Fitting a minibinder to the loops of a DUF4177 protein

A leucine on a loop of the target, a DUF4177 domain-containing protein from Bacteroidota, is the most distinctive residue of this site. Side chains from two helices of the starting 64-residue minibinder gather around it.

The target sequence is: MKKVIILAIALLVSFHSFSQTDTTKIEQYCEVIATPRLLSNKVTLEVNYGEEKSYWRDTRLKNDDGKLKKFNTIIDALNYMGKQGWAFVNAYPVKIGDIQIYHYGFRKLFSRSEVSDN

The starting binder is: MEEIIEAAINTDDQEEFDRLADQLQDMMSLEEADKLYRRLKRMLKNGEIPADSPMAKIIREKMQ

Predicted complex (target, then binder):
């Protein structure tokens, strides 16, 4: 009887220690700028996570080989963001001369351990 | 870059066009791309791009 109660208490203590991990989810946002290619129907993405960036950093989405990632359609690009765990928020067009680009807002839930300190 | 643009305008081979177009697009800023697009639209209207070329087809498609 006492051994069963002691074991049950040990299991509860172990479960409590595991639950001390912060499980609060923190909503994060990114901006995705979709630029249609001039001479094809493909699209490239620039992803901005809101971090301060150096003037020289290229924020365009690239493959593992360092080349620009190119999507066959805007929907393929949005589906890629969805596979990364990002949820669509909004979209709006921006005209730059005769070229129309698209801005997308995305959000994703992160644990505290996945986001920067402070 | 002008040599790549001229080659892209004049090729009737879709695979060659795709390679040249990819080179151009990777090296251009958005401002440079806008200027080239305006130039290519003007050239198409003036008959300066071969009508059945890959370049003419994509510019006509983009103008829609």
């Amino acid at each position: 009887m006492k051994k069963v109660i002691i074991l049950a208490i040990a299991l509860l203590v172990s479960f409590h220690s595991f639950s001390q991990t912060d499980t609060t989810k923190i909503e994060q946002y990114c901006e995705v700028i979709a630029t249609p290619r001039l001479l094809s129907n493909k699209v490239t993405l620039e992803v901005n996570y809101g971090e301060e960036k150096s003037y020289w950093r290229d924020t365009r989405l690239k493959n593992d080989d360092g080349k620009l990632k190119k999507f066959n359609t805007i929907i393929d690009a949005l589906n890629y963001m969805g596979k990364q765990g990002w949820a669509f928020v909004n979209a709006y067009p921006v005209k730059i001369g005769d070229i129309q680009i698209y801005h997308y807002g995305f959000r994703k839930l992160f644990s505290r351990s996945e986001v920067s300190d402070n | 870059m002008e040599e790549i643009i001229e080659a892209a305008i004049n090729t009737d081979d879709q695979e060659e066009f795709d390679r040249l177009a990819d080179q151009l697009q990777d090296m251009m800023s958005l401002e440079e791309a806008d200027k080239l697009y305006r130039r290519l639209k003007r050239m198409l209207k003036n008959g300066e791009i071969p009508a059945d070329s890959p370049m003419a087809k994509i510019i006509r498609e983009k103008m829609q």

That leucine is the target's L39, in a loop running from R37 to N41, with the target's K70 nearby. A second patch consists of target strand residues I96 and I99 and the loop residues G97 and D98 between them. The binder's helices 2 and 4 face the first loop, while helix 3 reaches both that loop and the second patch.

All structures and binding effects here are computed estimates that only experiments could confirm. Each step makes one substitution in the binder and compares it with the baseline, the best design up to that point.

For this binder, E61→Q is predicted to help binding. The glutamate on helix 4 hydrogen-bonds to the target's N41, and glutamine keeps that bond while dropping the charge. A neutral amide, which can both donate and accept, may suit asparagine better, though the contacts do not clearly explain the gain. Q61 joins the baseline.

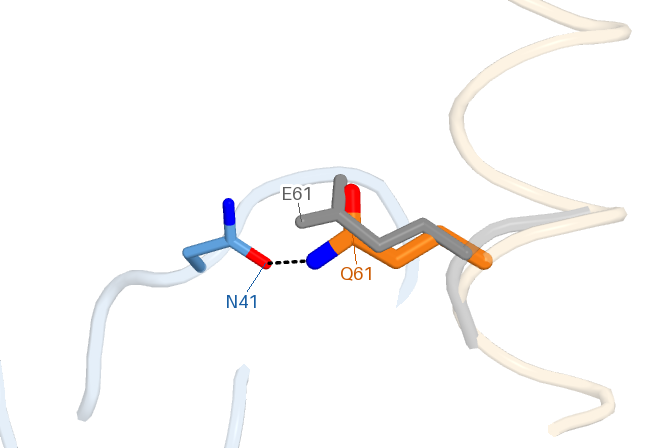
E61→Q beside the target's N41, with the old side chain gray, the new one orange and target residues blue. Each close-up shows one of several predicted models, with close polar atoms joined by dashes; the text counts only contacts that most of the models share.

With I58→Y, the binder's predicted hold on the target loosens sharply. The isoleucine on helix 4 rests against the target's L39 and S40, whereas the tyrosine variant cannot be placed reliably on the target. The ring is plausibly too large for this space, but there are no trustworthy contacts to check that against.

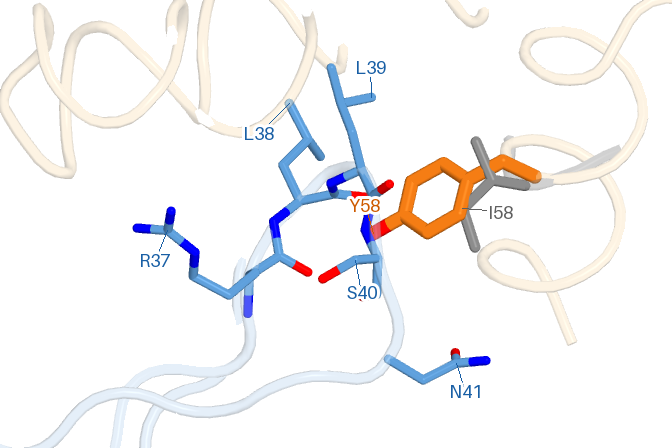
I58→Y, laid onto the earlier design's pose, with target residues R37 to N41.

Going smaller with I58→A greatly destabilizes the modelled complex. Alanine still touches the target's L39 but no longer reaches S40, and added contacts from the binder's F17, Q25 and K62 do not compensate. Together with the tyrosine result, this suggests the position needs a medium-sized hydrophobic side chain. I58 stays.

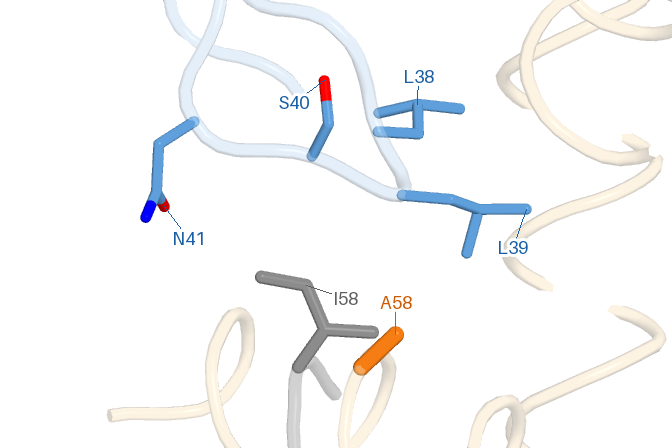
I58→A with target residues L38, L39, S40 and N41.

The F17→W variant is predicted to bind far less strongly. Phenylalanine on helix 2 only grazes the target's L39, and tryptophan makes fuller contact. However, the binder's A21 loses L39, and its D34 loses both G97 and a hydrogen bond to the D98 backbone. The larger ring seems to win its contact by shifting the rest of the binder.

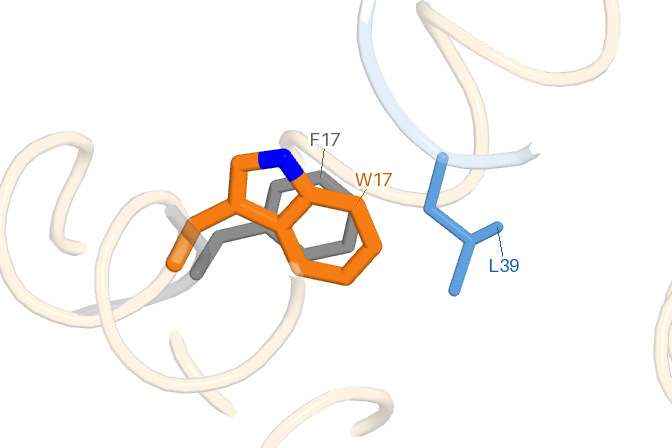
F17→W next to the target's L39.

D26→E is a predicted loss for binding. The aspartate on helix 2 forms salt bridges with the target's R37 and K70, while the longer glutamate pairs with R37 and R60. The neighboring binder residue Q25 gains contact with L38 but loses its packing and hydrogen bond with L39. The charge is the same, so reach is the likely issue.

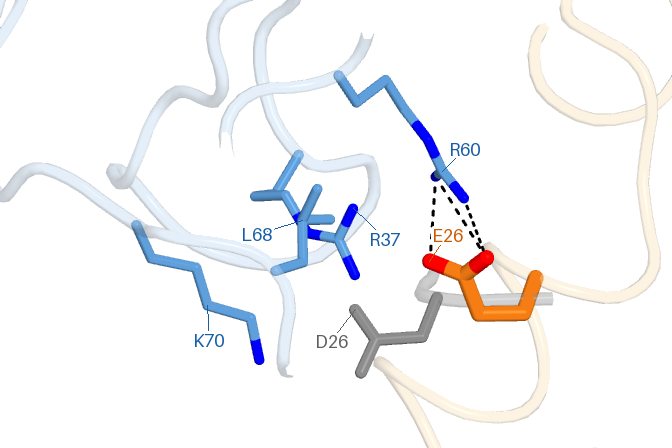
D26→E among target residues R37, R60, L68 and K70.

In this baseline, R38→K is expected to hinder binding. The binder's arginine on helix 3 lies against the target's D98 and forms a salt bridge with it. Lysine keeps the contact but not the bridge, perhaps because its shorter side chain and single amino group offer fewer ways to meet the carboxylate.

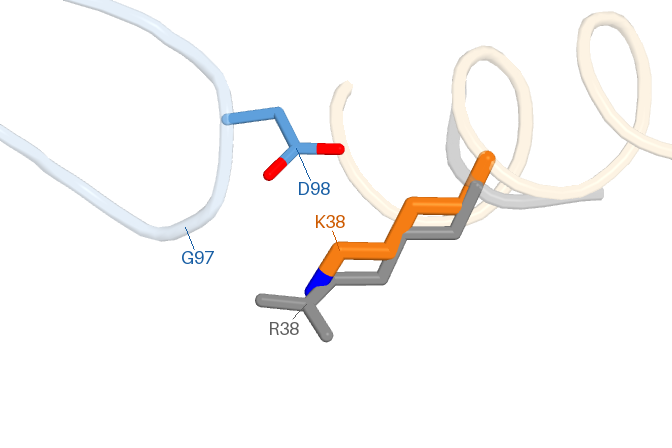
R38→K facing the target's G97 and D98.

With Y37→M, the modelled grip on the target becomes much looser. This helix 3 tyrosine spans the two patches, touching the target's L38 and D98, but methionine reaches only L38. The binder's D34 also loses G97 and the D98 backbone, and its L36 loses L38. A broad, rigid ring may brace the helix in a way a flexible chain cannot.

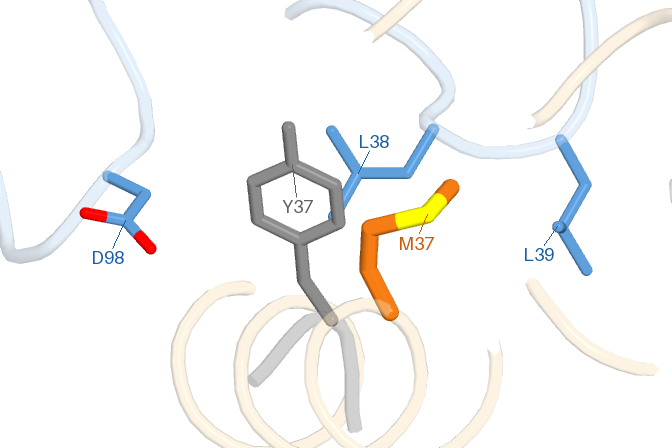
Y37→M with target residues L38, L39 and D98.

The computed effect of A21→M is a severely destabilized complex. Alanine on helix 2 sits directly against the target's L39, and with methionine no dependable binding arrangement emerges. Both side chains are hydrophobic, so a lack of room is the likelier cause.

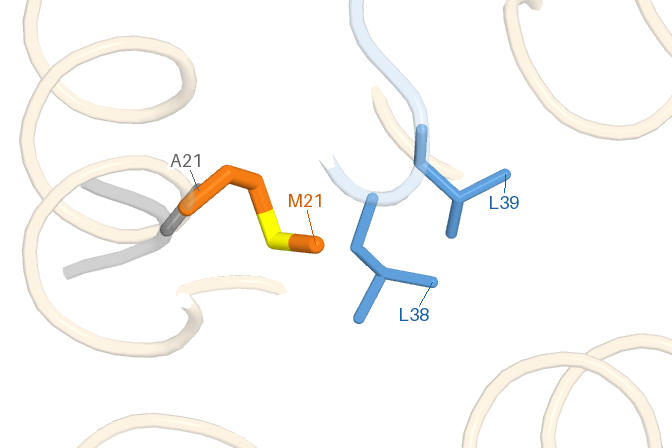
A21→M beside the target's L38 and L39.

The Q25→F variant probably binds much less strongly, going by the prediction. Glutamine on helix 2 touches the target's R37 and L39 and hydrogen-bonds to the backbone of L38, L39 and S40. Phenylalanine lies against both leucines and has a main-chain hydrogen bond to R37, but its ring cannot replace glutamine's bonds. This stretch of target backbone appears to need a polar partner.

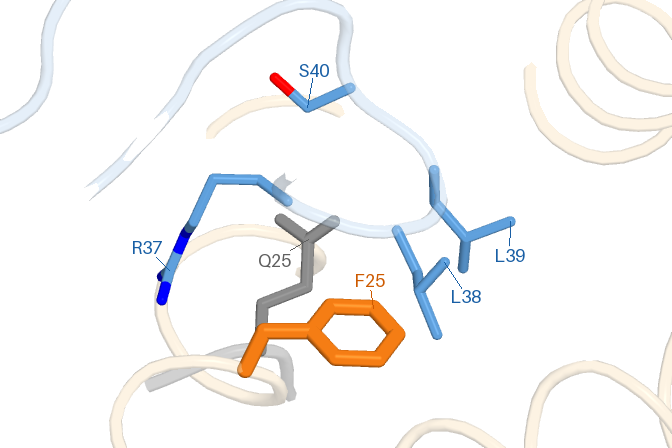
Q25→F against target residues R37, L38, L39 and S40.

R38→T comes out as a loss for predicted binding. The short threonine makes no lasting contact with the target, giving up both the packing and the salt bridge that the binder's arginine has with D98. The binder's D34 and L36 also lose G97 and L38, respectively. Threonine probably lacks the reach, and its branched shape is less favorable in a helix.

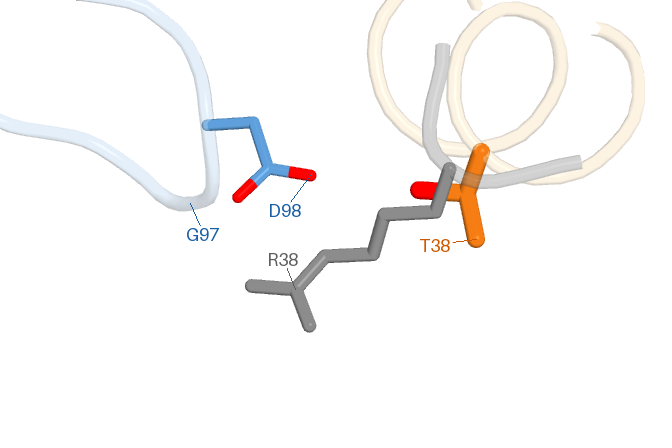
R38→T near the target's G97 and D98.

For this binder, K62→L strongly hinders modelled binding. The lysine on helix 4 hydrogen-bonds to the backbone of the target's R37 and S40, and leucine exchanges those bonds for nonpolar contact with L39. The binder's F17 and L40 also reach L39, but A21 and Q25 lose it. Extra hydrophobic contact again seems a poor trade for bonds to the loop backbone.

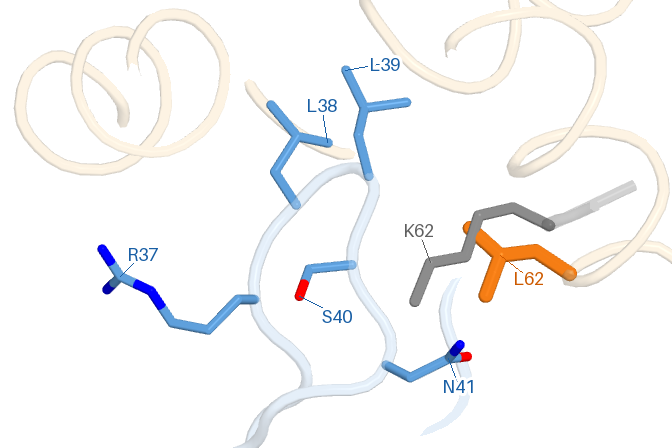
K62→L with target residues R37 to N41.

With Q25→D, the binder's hold is predicted to tighten. Aspartate keeps the hydrogen bonds to the backbone of the target's L38 and L39, drops the one to S40, and adds contact with L38. Elsewhere in the binder, D22 gains a backbone hydrogen bond to R37, L24 meets L39, and K62 meets L38. A shorter polar side chain may let the loop settle closer, and its negative charge suits the nearby R37. D25 is carried forward with Q61.

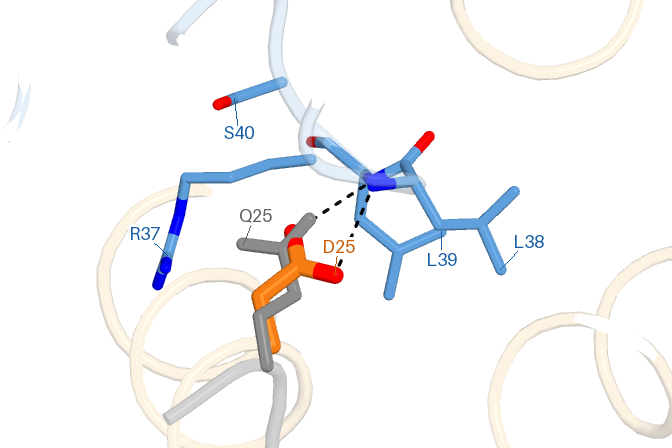
Q25→D against target residues R37, L38, L39 and S40.

Next, L24→W destabilizes the computed complex. Leucine on helix 2 touches the target's L39, while tryptophan contacts L38 instead. The binder's D22 loses its salt bridge and backbone hydrogen bond with R37, and D25 loses its bond to the L38 backbone. The bulky ring apparently disturbs the polar contacts on either side of it.

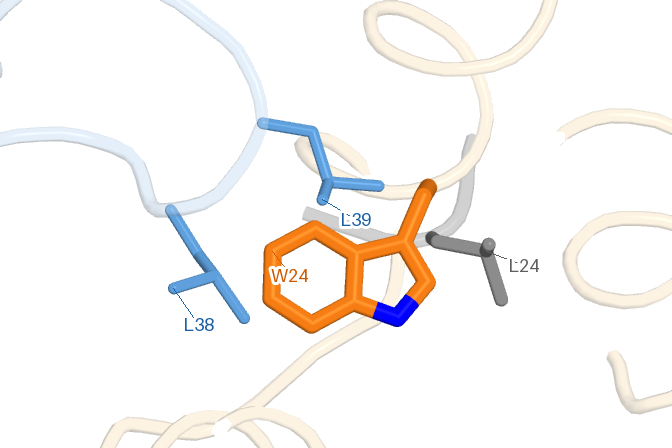
L24→W beside the target's L38 and L39.

The D34→N variant is expected to bind about as strongly as the baseline. Aspartate on helix 3 touches the target's G97 and I99 and hydrogen-bonds to the D98 backbone, despite sitting near D98's like charge. Asparagine keeps these contacts, removes the repulsion and adds a bond to the I96 backbone, but the binder's R38 loses its salt bridge with D98. The effects may cancel, and D34 stays.

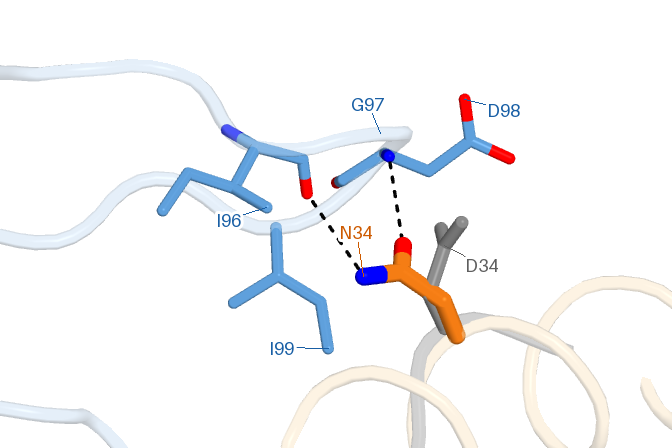
D34→N with target residues I96, G97, D98 and I99.

L36→T is roughly binding-neutral in the prediction. Leucine and threonine at this helix 3 position both touch the target's L38, and in the variant the binder's M28 reaches it too. The position seems to tolerate a smaller, more polar residue, but the baseline keeps L36.

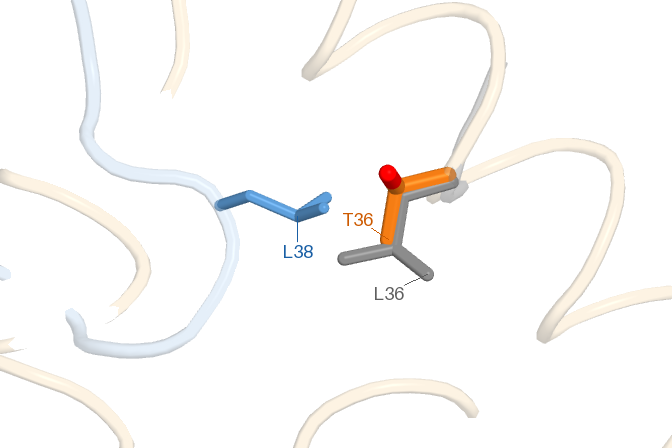
L36→T next to the target's L38.

In this design, L30→P is predicted to help binding. Leucine at the start of helix 3 touches the target's I101, whereas proline meets I96. The binder's D34 gains I96, Y37 gains I99, and D26 adds a backbone hydrogen bond to R60, although R38 loses its salt bridge with D98. Proline often fits well at the beginning of a helix, and here it may seat the helix better against the target's isoleucines. P30 joins D25 and Q61 in the baseline.

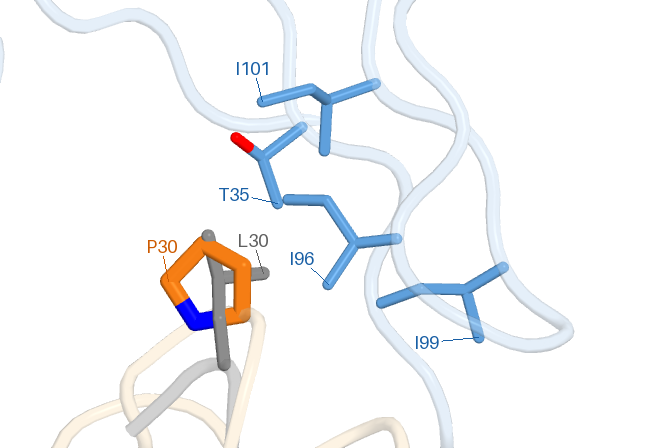
L30→P with target residues T35, I96, I99 and I101.

With A21→E, the computed hold on the target loosens drastically. Alanine's snug contact with the target's L39 gives way to a variant with no credible docked position. A charge is a poor neighbor for leucine, but uncharged methionine also fares badly here, so size is the simplest shared explanation.

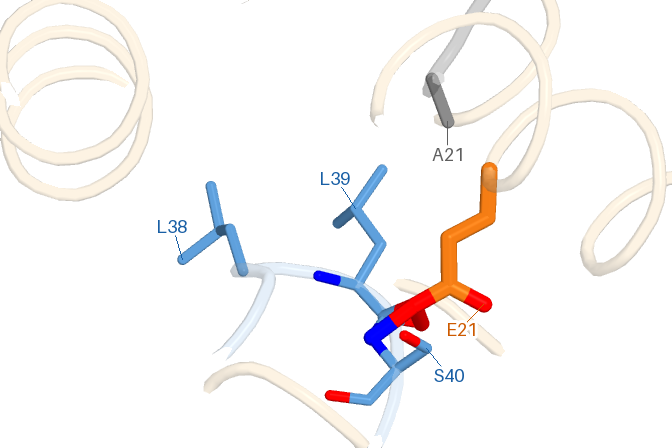
A21→E beside target residues L38, L39 and S40.

Made in the present baseline, R38→K leaves the predicted stability of the complex about unchanged. Arginine and lysine both lie against the target's D98, and the binder's D34 loses its contact with I96. Arginine now has no salt bridge to give up, which may be why the same substitution costs less than before. R38 is retained.

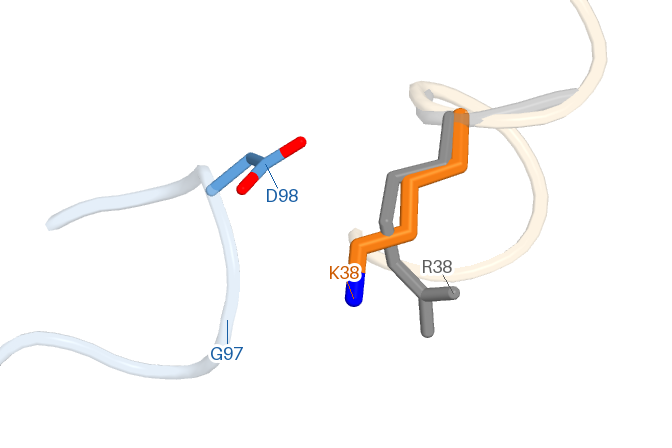
R38→K with the target's G97 and D98.

The D34→A variant is predicted to bind far less strongly. Aspartate touches the target's I96, G97 and I99 and bonds to the D98 backbone, while alanine keeps no stable contact. The binder's P30 also loses I96, and its Y37 loses D98 and I99. Since asparagine is tolerated in an earlier baseline, the likely requirement is a side chain of that size that can hydrogen-bond, with or without a charge.

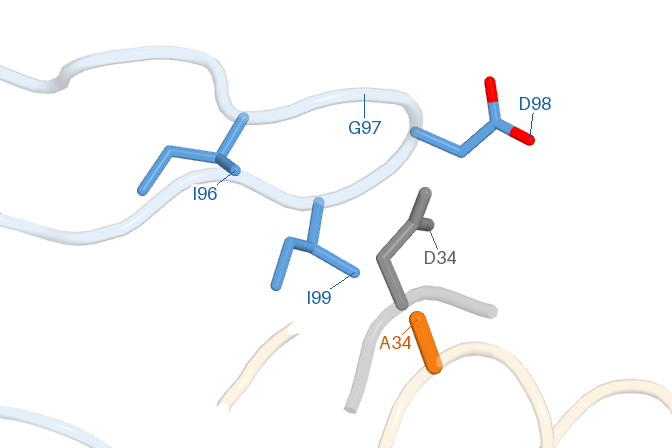
D34→A with target residues I96, G97, D98 and I99.

The best design overall carries Q25→D/L30→P/E61→Q. It is predicted to bind far better than the starting binder, and its interface is modelled with confidence, including a salt bridge from the binder's D25 to the target's R37.

Its sequence is: MEEIIEAAINTDDQEEFDRLADQLDDMMSPEEADKLYRRLKRMLKNGEIPADSPMAKIIRQKMQ

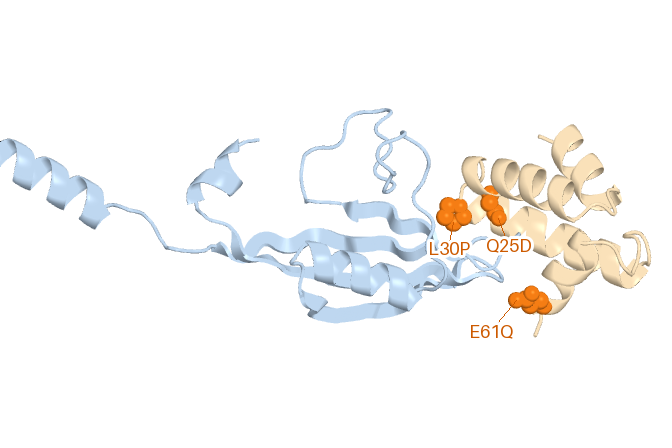
The final complex, with the target pale blue, the binder pale orange and the side chains that differ from the start as orange spheres.

The predictions favor a binder that fits closely around the target's L39, with a tiny alanine at binder position 21 and medium hydrophobic side chains at 24 and 58. They also favor polar partners for that loop: aspartate at 25 and lysine at 62 for its backbone, and glutamine at 61 for N41. The target's R37 and K70 are met by aspartates at binder positions 22 and 26, with aspartate preferred over glutamate at 26.

At the target's I96 to I99 patch, the predictions favor proline at binder position 30, aspartate or asparagine at 34, and tyrosine at 37 to span the two patches. Position 38 does best with a long basic side chain, though its salt bridge proves dispensable, and position 36 accepts leucine or threonine. The changes to avoid are adding bulk around the target's L39, shrinking the binder's D34 or I58 to alanine, and trading hydrogen bonds to the target's backbone for hydrophobic contact.